Peptide deformylase, the bacterial enzyme that removes the formyl group from new proteins, poses a problem of mixed chemistry. Its site sets exposed backbone and histidines among hydrophobic patches and glutamates, so a binder has to cover greasy surface without leaving buried polar groups unpaired.

The target sequence: MIRPILKYGDSGLHAPAAPVKAVTEEIQTLIDDMIKTMYAAPGVGLAAPQVGVGLRVFVIDISVGETPTELIAMVNPSFETCNDDASITEEEGCLSLPGFSAVVERRKQVVVSGLDRNGRPQKIEGEGLLARAFQHEMDHLNGTLFVDRLRGIKRELIIRRIAKLRRNRKW

The starting design, a 64-residue minibinder: QEFRYDLSDGTAEASLRLLRRFKRFVKENGYDESAKRDFREILRFFLRNGQKRAETQLLSFFLN

Co-folded model of the target and the binder:
Amino acid sequence: MIRPILKYGDSGLHAPAAPVKAVTEEIQTLIDDMIKTMYAAPGVGLAAPQVGVGLRVFVIDISVGETPTELIAMVNPSFETCNDDASITEEEGCLSLPGFSAVVERRKQVVVSGLDRNGRPQKIEGEGLLARAFQHEMDHLNGTLFVDRLRGIKRELIIRRIAKLRRNRKW
Amino acid sequence: QEFRYDLSDGTAEASLRLLRRFKRFVKENGYDESAKRDFREILRFFLRNGQKRAETQLLSFFLN
């Protein structure tokens, strides 16, 4: 089922997500709905808080459905320690802030561990766009949006534009 | 408003210009069903022509 994506201003987007206790059929249904929702958007990632579910689950597919083996579903993800702390600054958007983007600094490389959709351990190294996607989706699970990483006037301008759109009933 | 574009030139320079124009259009006009179809068509065009830089920048704009 395609689920509604929550937009900036919904309090659920700023709440830390809770760990999943067990990967049940209900969690697998959530993952399947999130995958369909991500592809319909379209997007390259989606976190459960964005569909109103405060659980530590995200999905990522940087191929946007073109390469089945690039689809990732992660339950209870965590970053592992990495010796390389190099970063890159690139433009980044979010479907919870449709039509907005800004330059955000992210690590070039991350290693993420967690459970797959069947509750089995998995560990994935991400570089480039995948590393950015992992960090973006992990932020959602921690109650952080990309606008929260912006400084000063850039952040305020986005927030003011959203507030204007909400007052005009266009958000 | 509909986004107007031409997929006849698959060079890197043309692909980055198309991407810049599409991002501007979405920022100004919102992201409706027409824009979602345009996204998919433009993405497939970049994939088909091996335009990795334009592809990556398009996808980064559409993270969630």
């Amino acid at each position: 089922m395609i689920r509604p994506i929550l937009k900036y201003g919904d309090s659920g987007l700023h709440a830390p997500a809770a760990p999943v206790k067990a990967v049940t059929e209900e969690i697998q249904t959530l993952i399947d709905d999130m995958i369909k929702t991500m592809y319909a958007a379209p997007g390259v990632g989606l976190a459960a808080p964005q569909v109103g579910v405060g659980l530590r689950v995200f999905v990522i597919d940087i191929s946007v459905g073109e390469t089945p083996t690039e689809l990732i579903a992660m339950v209870n993800p965590s970053f592992e320690t990495c010796n390389d702390d190099a970063s890159i600054t690139e433009e980044e958007g979010c479907l919870s802030l449709p039509g907005f983007s800004a330059v955000v600094e992210r690590r070039k490389q991350v290693v993420v561990s967690g459970l797959d959709r069947n509750g089995r351990p998995q560990k994935i190294e991400g570089e480039g766009l995948l590393a950015r996607a992992f960090q973006h989706e992990m932020d959602h699970l921690n109650g952080t949006l990309f606008v929260d990483r912006l400084r000063g006037i850039k952040r305020e301008l986005i927030i003011r534009r959203i507030a204007k759109l909400r007052r005009n009933r266009k958000w | 408003q509909e986004f107007r574009y031409d997929l006849s030139d698959g060079t890197a320079e043309a692909s980055l210009r198309l991407l810049r124009r599409f991002k501007r259009f979405v920022k100004e006009n919102g992201y409706d069903e027409s824009a979602k179809r345009d996204f998919r068509e433009i993405l497939r065009f970049f994939l088909r022509n091996g335009q990795k830089r334009a592809e990556t920048q398009l996808l980064s704009f559409f993270l969630n």

Every structure and outcome here reflects a model's prediction of the interface, and none comes from an experiment. Each round makes one swap in the incumbent, the best design so far.

Round 1 tries R40I in the binder's second helix, and predicted affinity decreases. Arginine hydrogen-bonds to the backbone of target Tyr39 and Ala40 and rests against Pro42. Isoleucine's side chain cannot form such bonds, and the variant cannot be placed reliably.

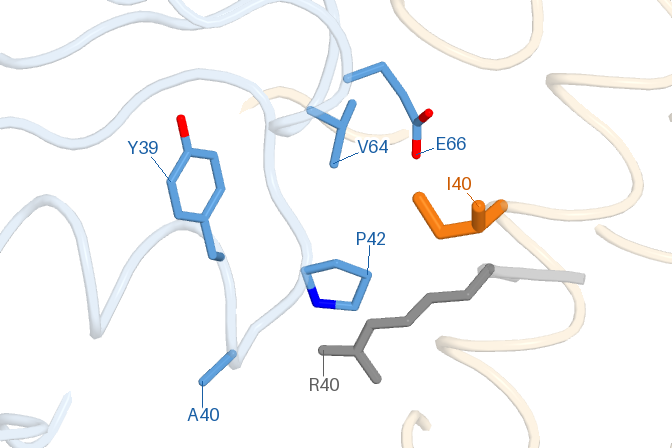
R40I, with the old side chain in gray, the new one in orange, and target Tyr39, Ala40 and Pro42 in blue. The close-ups each come from a single predicted structure, whose polar contacts are dashed; only those that persist from model to model count as bonds in the text.

In round 2, L63Y in the binder's tail underperforms in silico. Leucine nestles among target Val44, Glu92, Arg132, Ala133 and His136. With tyrosine the binding mode becomes uncertain, perhaps because the ring is too large for that pocket.

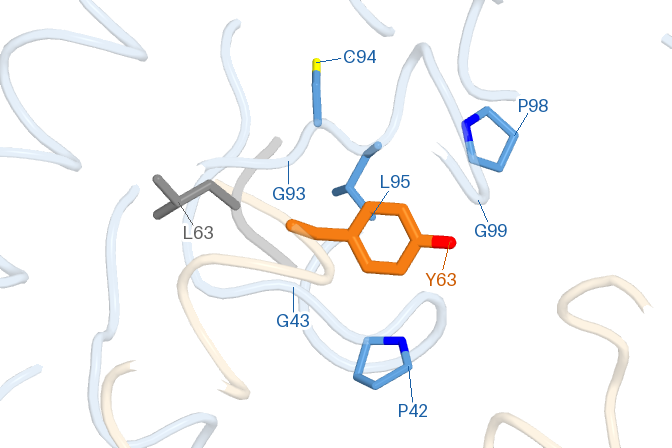
L63Y, shown with target Gly93, Cys94 and Leu95.

L59M, in round 3, is predicted to weaken binding. This third-helix leucine lies against target Val44 and Leu129. Methionine is also hydrophobic, though longer and more flexible, and it yields no dependable model of the complex.

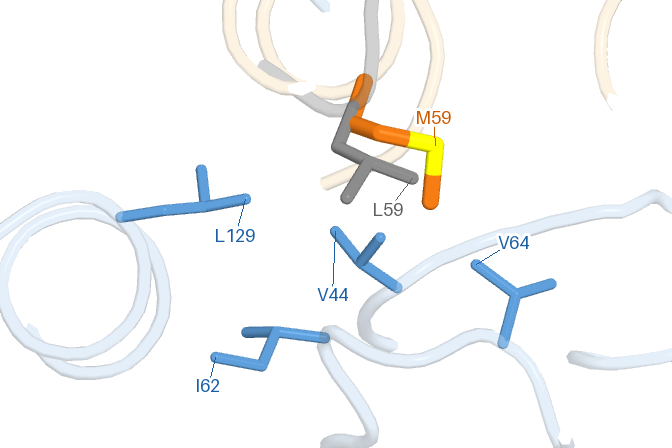
L59M near target Val44, Val64 and Leu129.

Round 4 brings T56D, also in the third helix, which is predicted to boost binding. Both side chains only graze target Leu129, so local contacts do not explain the gain. Farther along, binder Asn64 acquires a hydrogen bond to the backbone of target Leu95. The swap is kept.

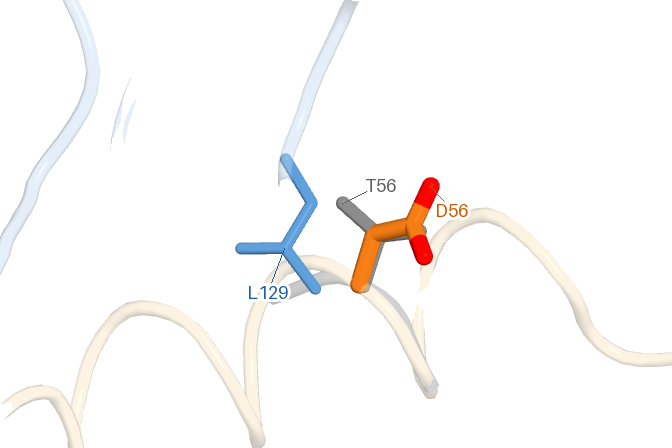
T56D beside target Leu129.

With L43F in round 5, predicted affinity increases. Leucine in the second helix meets only target Val64, whereas phenylalanine spans Ser63, Val64 and Glu66. Binder Leu47 and Leu59 also gain contact with target Glu66 and Val64, respectively. The ring probably fills this patch more completely, and it joins the incumbent.

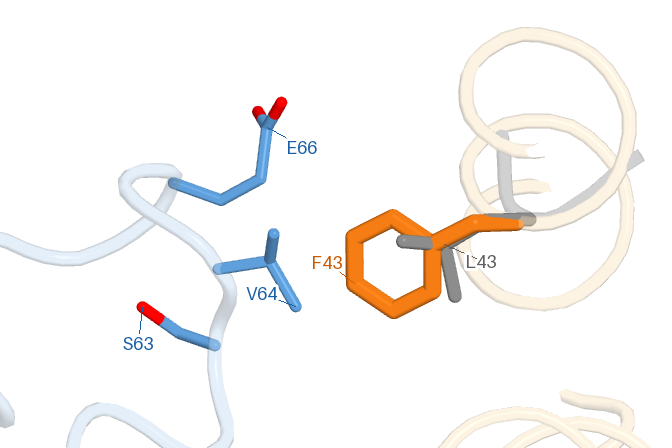
L43F with target Ser63, Val64 and Glu66.

The round 6 swap, S60Y, is predicted to diminish binding. Serine in the third helix hydrogen-bonds to the backbone of target Glu91. Tyrosine trades that bond for contact with target Glu90, Leu129 and Arg132, while the main-chain bond to Gly93 survives. A small, well-placed hydroxyl appears to be worth more here than added surface.

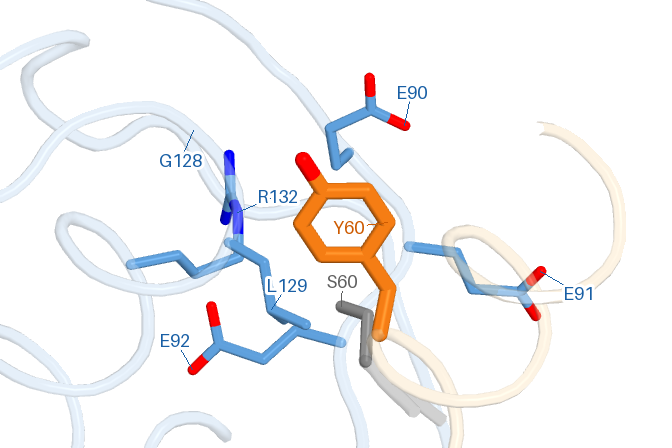
S60Y among target Glu90, Glu91, Leu129 and Arg132.

Round 7 puts N64W at the binder's C-terminus, and predicted affinity decreases sharply. Asparagine fits against target Gly45, Leu46 and Leu95 and bonds to the Gly45 backbone, while its own backbone bonds to target Gln50, His136 and His140. Tryptophan leaves the binder without a trustworthy placement, plausibly because an indole cannot fit this polar network.

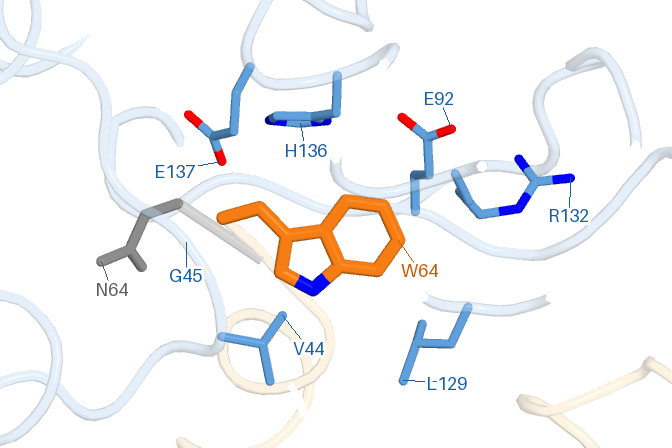
N64W, shown with target Val44, Gly45, His136 and Glu137.

In round 8, R44N in the second helix is predicted to weaken binding greatly. Arginine forms a salt bridge with target Glu66, which the shorter, neutral asparagine hardly reaches. Binder Phe43 loses Glu66 too, and hydrogen bonds from binder Lys27 to target Ser101 and from binder Asn64 to target Gln50 disappear. The charge pair may steady the wider interface.

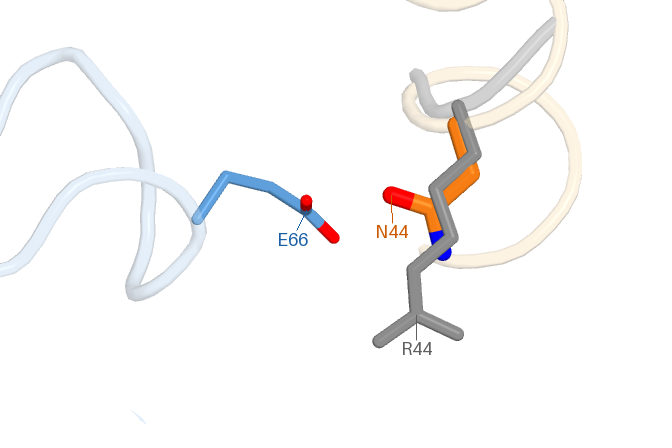
R44N opposite target Glu66.

R40W, tried in round 9, underperforms in silico by a wide margin. Tryptophan leans on target Pro42 and Val64 but gives up arginine's bonds to the Tyr39 and Ala40 backbone. Binder Lys27 and Tyr31 lose hold of target Ser101 and Leu95, and the tail's contacts rearrange, suggesting that the bulky ring shifts the binder.

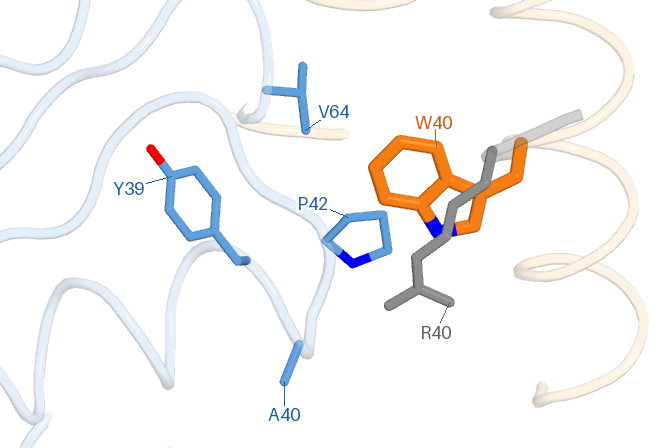
R40W with target Tyr39, Ala40, Pro42 and Val64.

Round 10 makes L59I, which is predicted to diminish binding. Isoleucine touches the same target residues as leucine (Val44, Val64 and Leu129), although binder Phe43 parts from target Glu66 and the tail gains a backbone bond to target Gly45. These contacts give no clear cause, but together with L59M the result suggests a preference for leucine's shape.

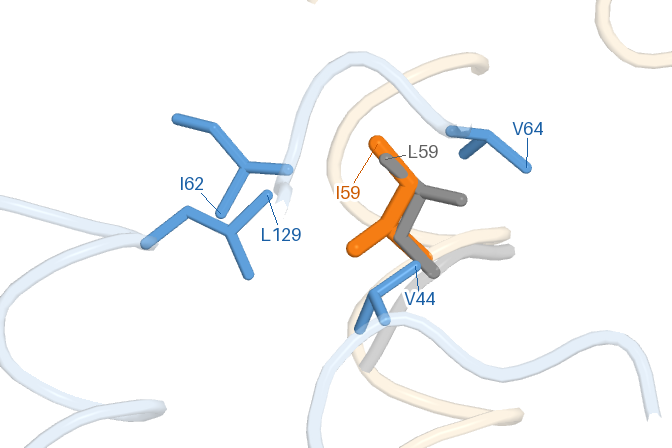
L59I among target Val44, Ile62, Val64 and Leu129.

In round 11, L47R in the second helix is predicted to strengthen binding. Leucine sits against target Glu66, while arginine lies along Ser63, and binder Leu59 lets go of target Val64. A positive charge may suit this acidic neighborhood, though no new salt bridge appears. The swap carries forward.

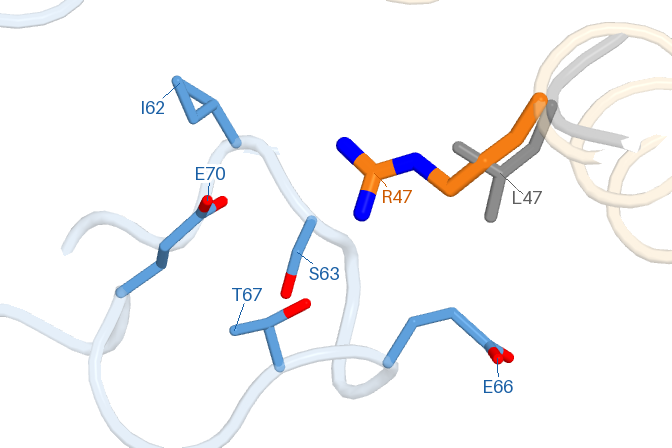
L47R near target Ser63, Glu66 and Glu70.

Round 12 tests R40M and leaves predicted affinity essentially unchanged, so the incumbent stays. Methionine drops the bonds to the backbone of target Tyr39 and Ala40, keeps Pro42 and adds Val64. Those bonds therefore look replaceable. Given the isoleucine and tryptophan results, what counts may be a long, slender, flexible side chain.

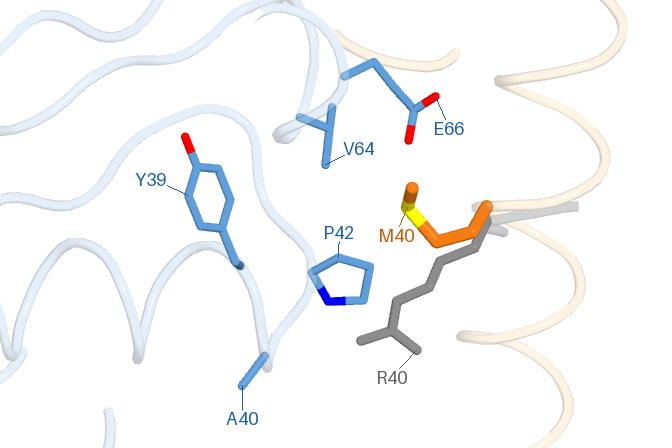
R40M alongside target Tyr39, Ala40, Pro42 and Val64.

With R47I in round 13, predicted affinity decreases steeply. Arginine's contact with target Ser63 gives way to a faint brush with Glu66, and binder Phe43 and Asp56 lose contact with target Glu66 and Leu129, respectively. A short, branched hydrophobe seems ill suited to this polar stretch.

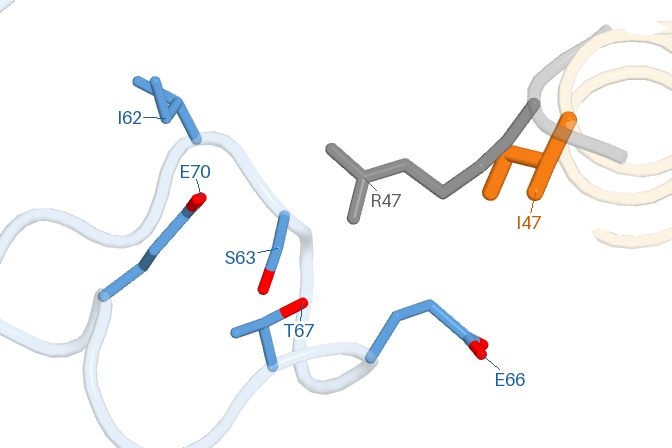
R47I with target Ser63, Glu66 and Thr67.

K27Y, the first-helix swap of round 14, performs on a par with the incumbent in silico. Lysine's salt bridge to target Glu91 and hydrogen bond to Ser101 are replaced by ring contacts with target Gly99, Phe100 and Arg161. Binder Phe61 and Phe62 also pick up target Gly99 and Leu95. The gains and losses apparently cancel, and lysine stays.

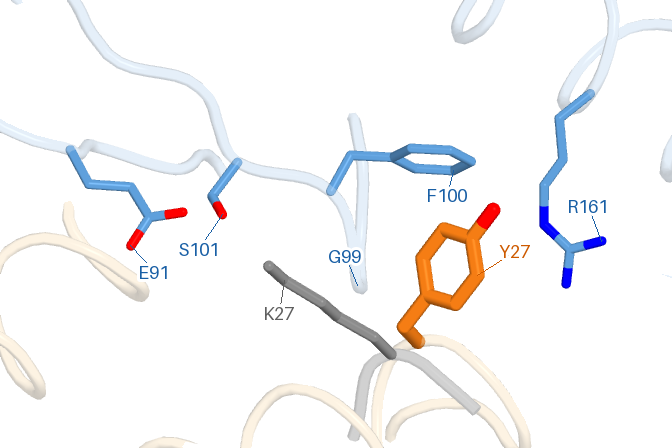
K27Y among target Glu91, Gly99, Phe100, Ser101 and Arg161.

Round 15 introduces Y31R in the loop after the first helix, and it outperforms the incumbent in silico. Tyrosine rests on target Pro42 and Leu95. Arginine retains Leu95 and donates a hydrogen bond to the Pro42 backbone, which may account for the gain. Other contacts shift as well: binder Phe39 reaches target Val64, binder Lys27 exchanges its bridge to target Glu91 for contact with Gly99, and binder Arg47 comes away from target Ser63. The swap is adopted.

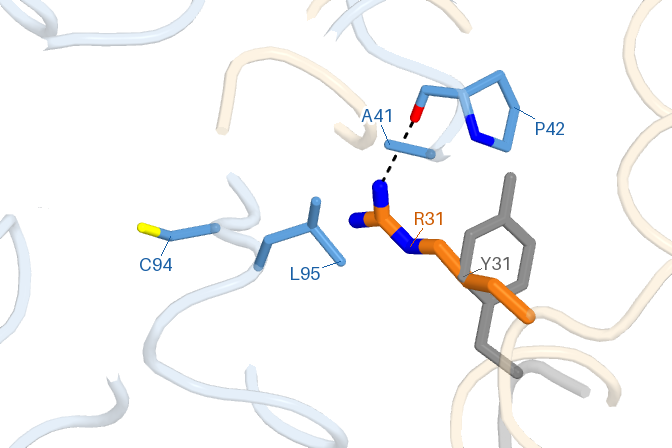
Y31R beside target Pro42 and Leu95.

In round 16, Q57R in the third helix makes no appreciable difference to predicted binding. Arginine keeps glutamine's contact with target Glu90 and adds a salt bridge to it. The cost of pulling both charges from water may offset the attraction, and glutamine remains.

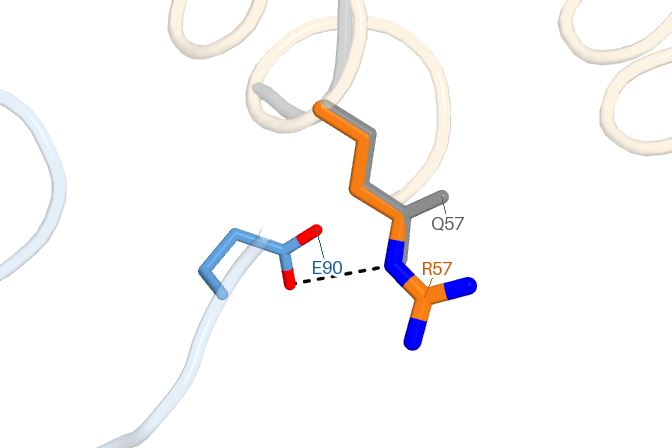
Q57R next to target Glu90.

N64Q, in round 17, is predicted to weaken binding. The incumbent's asparagine bonds to the backbone of target Leu95, whereas glutamine turns to that of Pro42. Main-chain bonds from this residue to target His136 and from binder Leu63 to target Gly45 are lost, although binder Lys27 regains its bridge to target Glu91. One extra methylene seems enough to disturb the tail's fit.

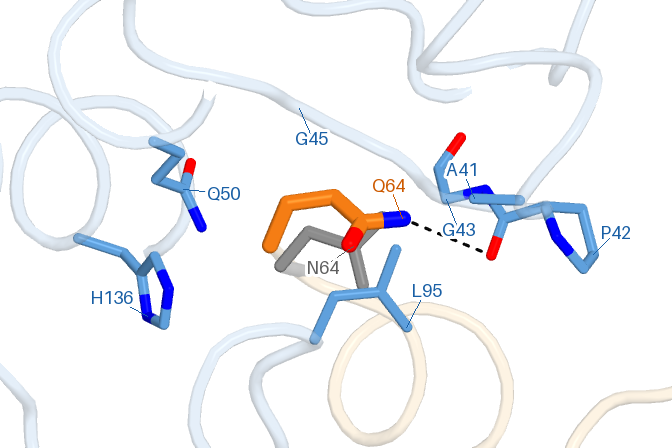
N64Q with target Pro42, Gly45, Gln50, Leu95 and His136.

Round 18 tries R47W, which is predicted to diminish binding severely. By now arginine only skims target Ile62, Ser63, Glu66 and Thr67, yet tryptophan gives no convincing arrangement of the complex. Lost contacts explain little here, but leucine, isoleucine and tryptophan all trail arginine, hinting that charge or polarity matters.

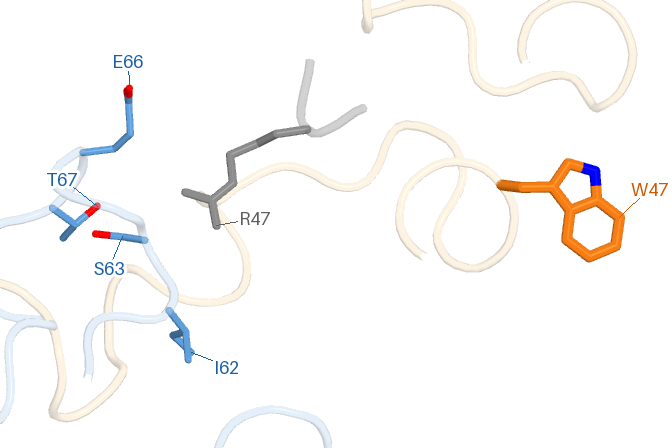
R47W laid onto the earlier design's pose, with target Ile62, Ser63, Glu66 and Thr67.

The best design overall is the one from round 15. It carries Y31R, L43F, L47R and T56D, and its modelled interface is confident, with predicted binding far stronger than at the start.

Its sequence: QEFRYDLSDGTAEASLRLLRRFKRFVKENGRDESAKRDFREIFRFFRRNGQKRAEDQLLSFFLN

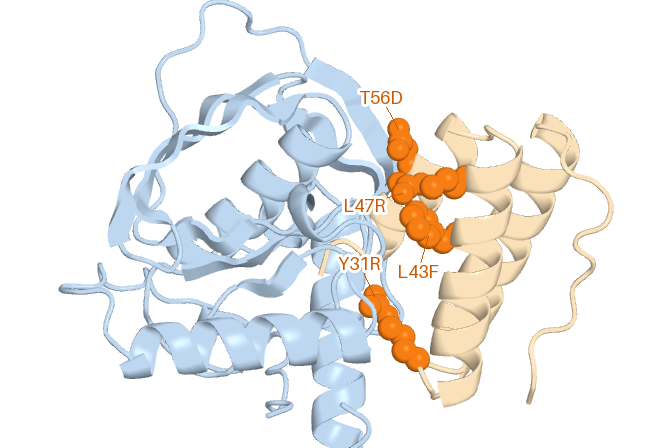
The whole final complex, with the target in pale blue, the binder in pale orange and the side chains that differ from the start as orange spheres.

The predictions favor a binder whose C-terminal segment pairs with the backbone of target Val44, Gly45 and Gly93 and offers closely sized side chains. On the binder, that means leucine at 59 and 63 for the pockets around target Val44, serine at 60 for the target's Glu91 backbone, and asparagine at 64 beside target Gln50, His136 and His140.

Along the binder's second helix, they favor phenylalanine at 43 over target Val64, arginine at 44 to pair with target Glu66, arginine at 47, and a flexible arginine or methionine at 40. Arginine at binder position 31 supplies a donor for the target's Pro42 backbone, and aspartate at binder position 56 helps for reasons that remain unclear. Binder positions 27 and 57 tolerate the alternatives tried. The changes to avoid, by these predictions, are enlarging 60, 63 or 64, reshaping the leucine at 59, breaking the salt bridge at 44, and putting beta-branched or bulky aromatic side chains at 40 or 47.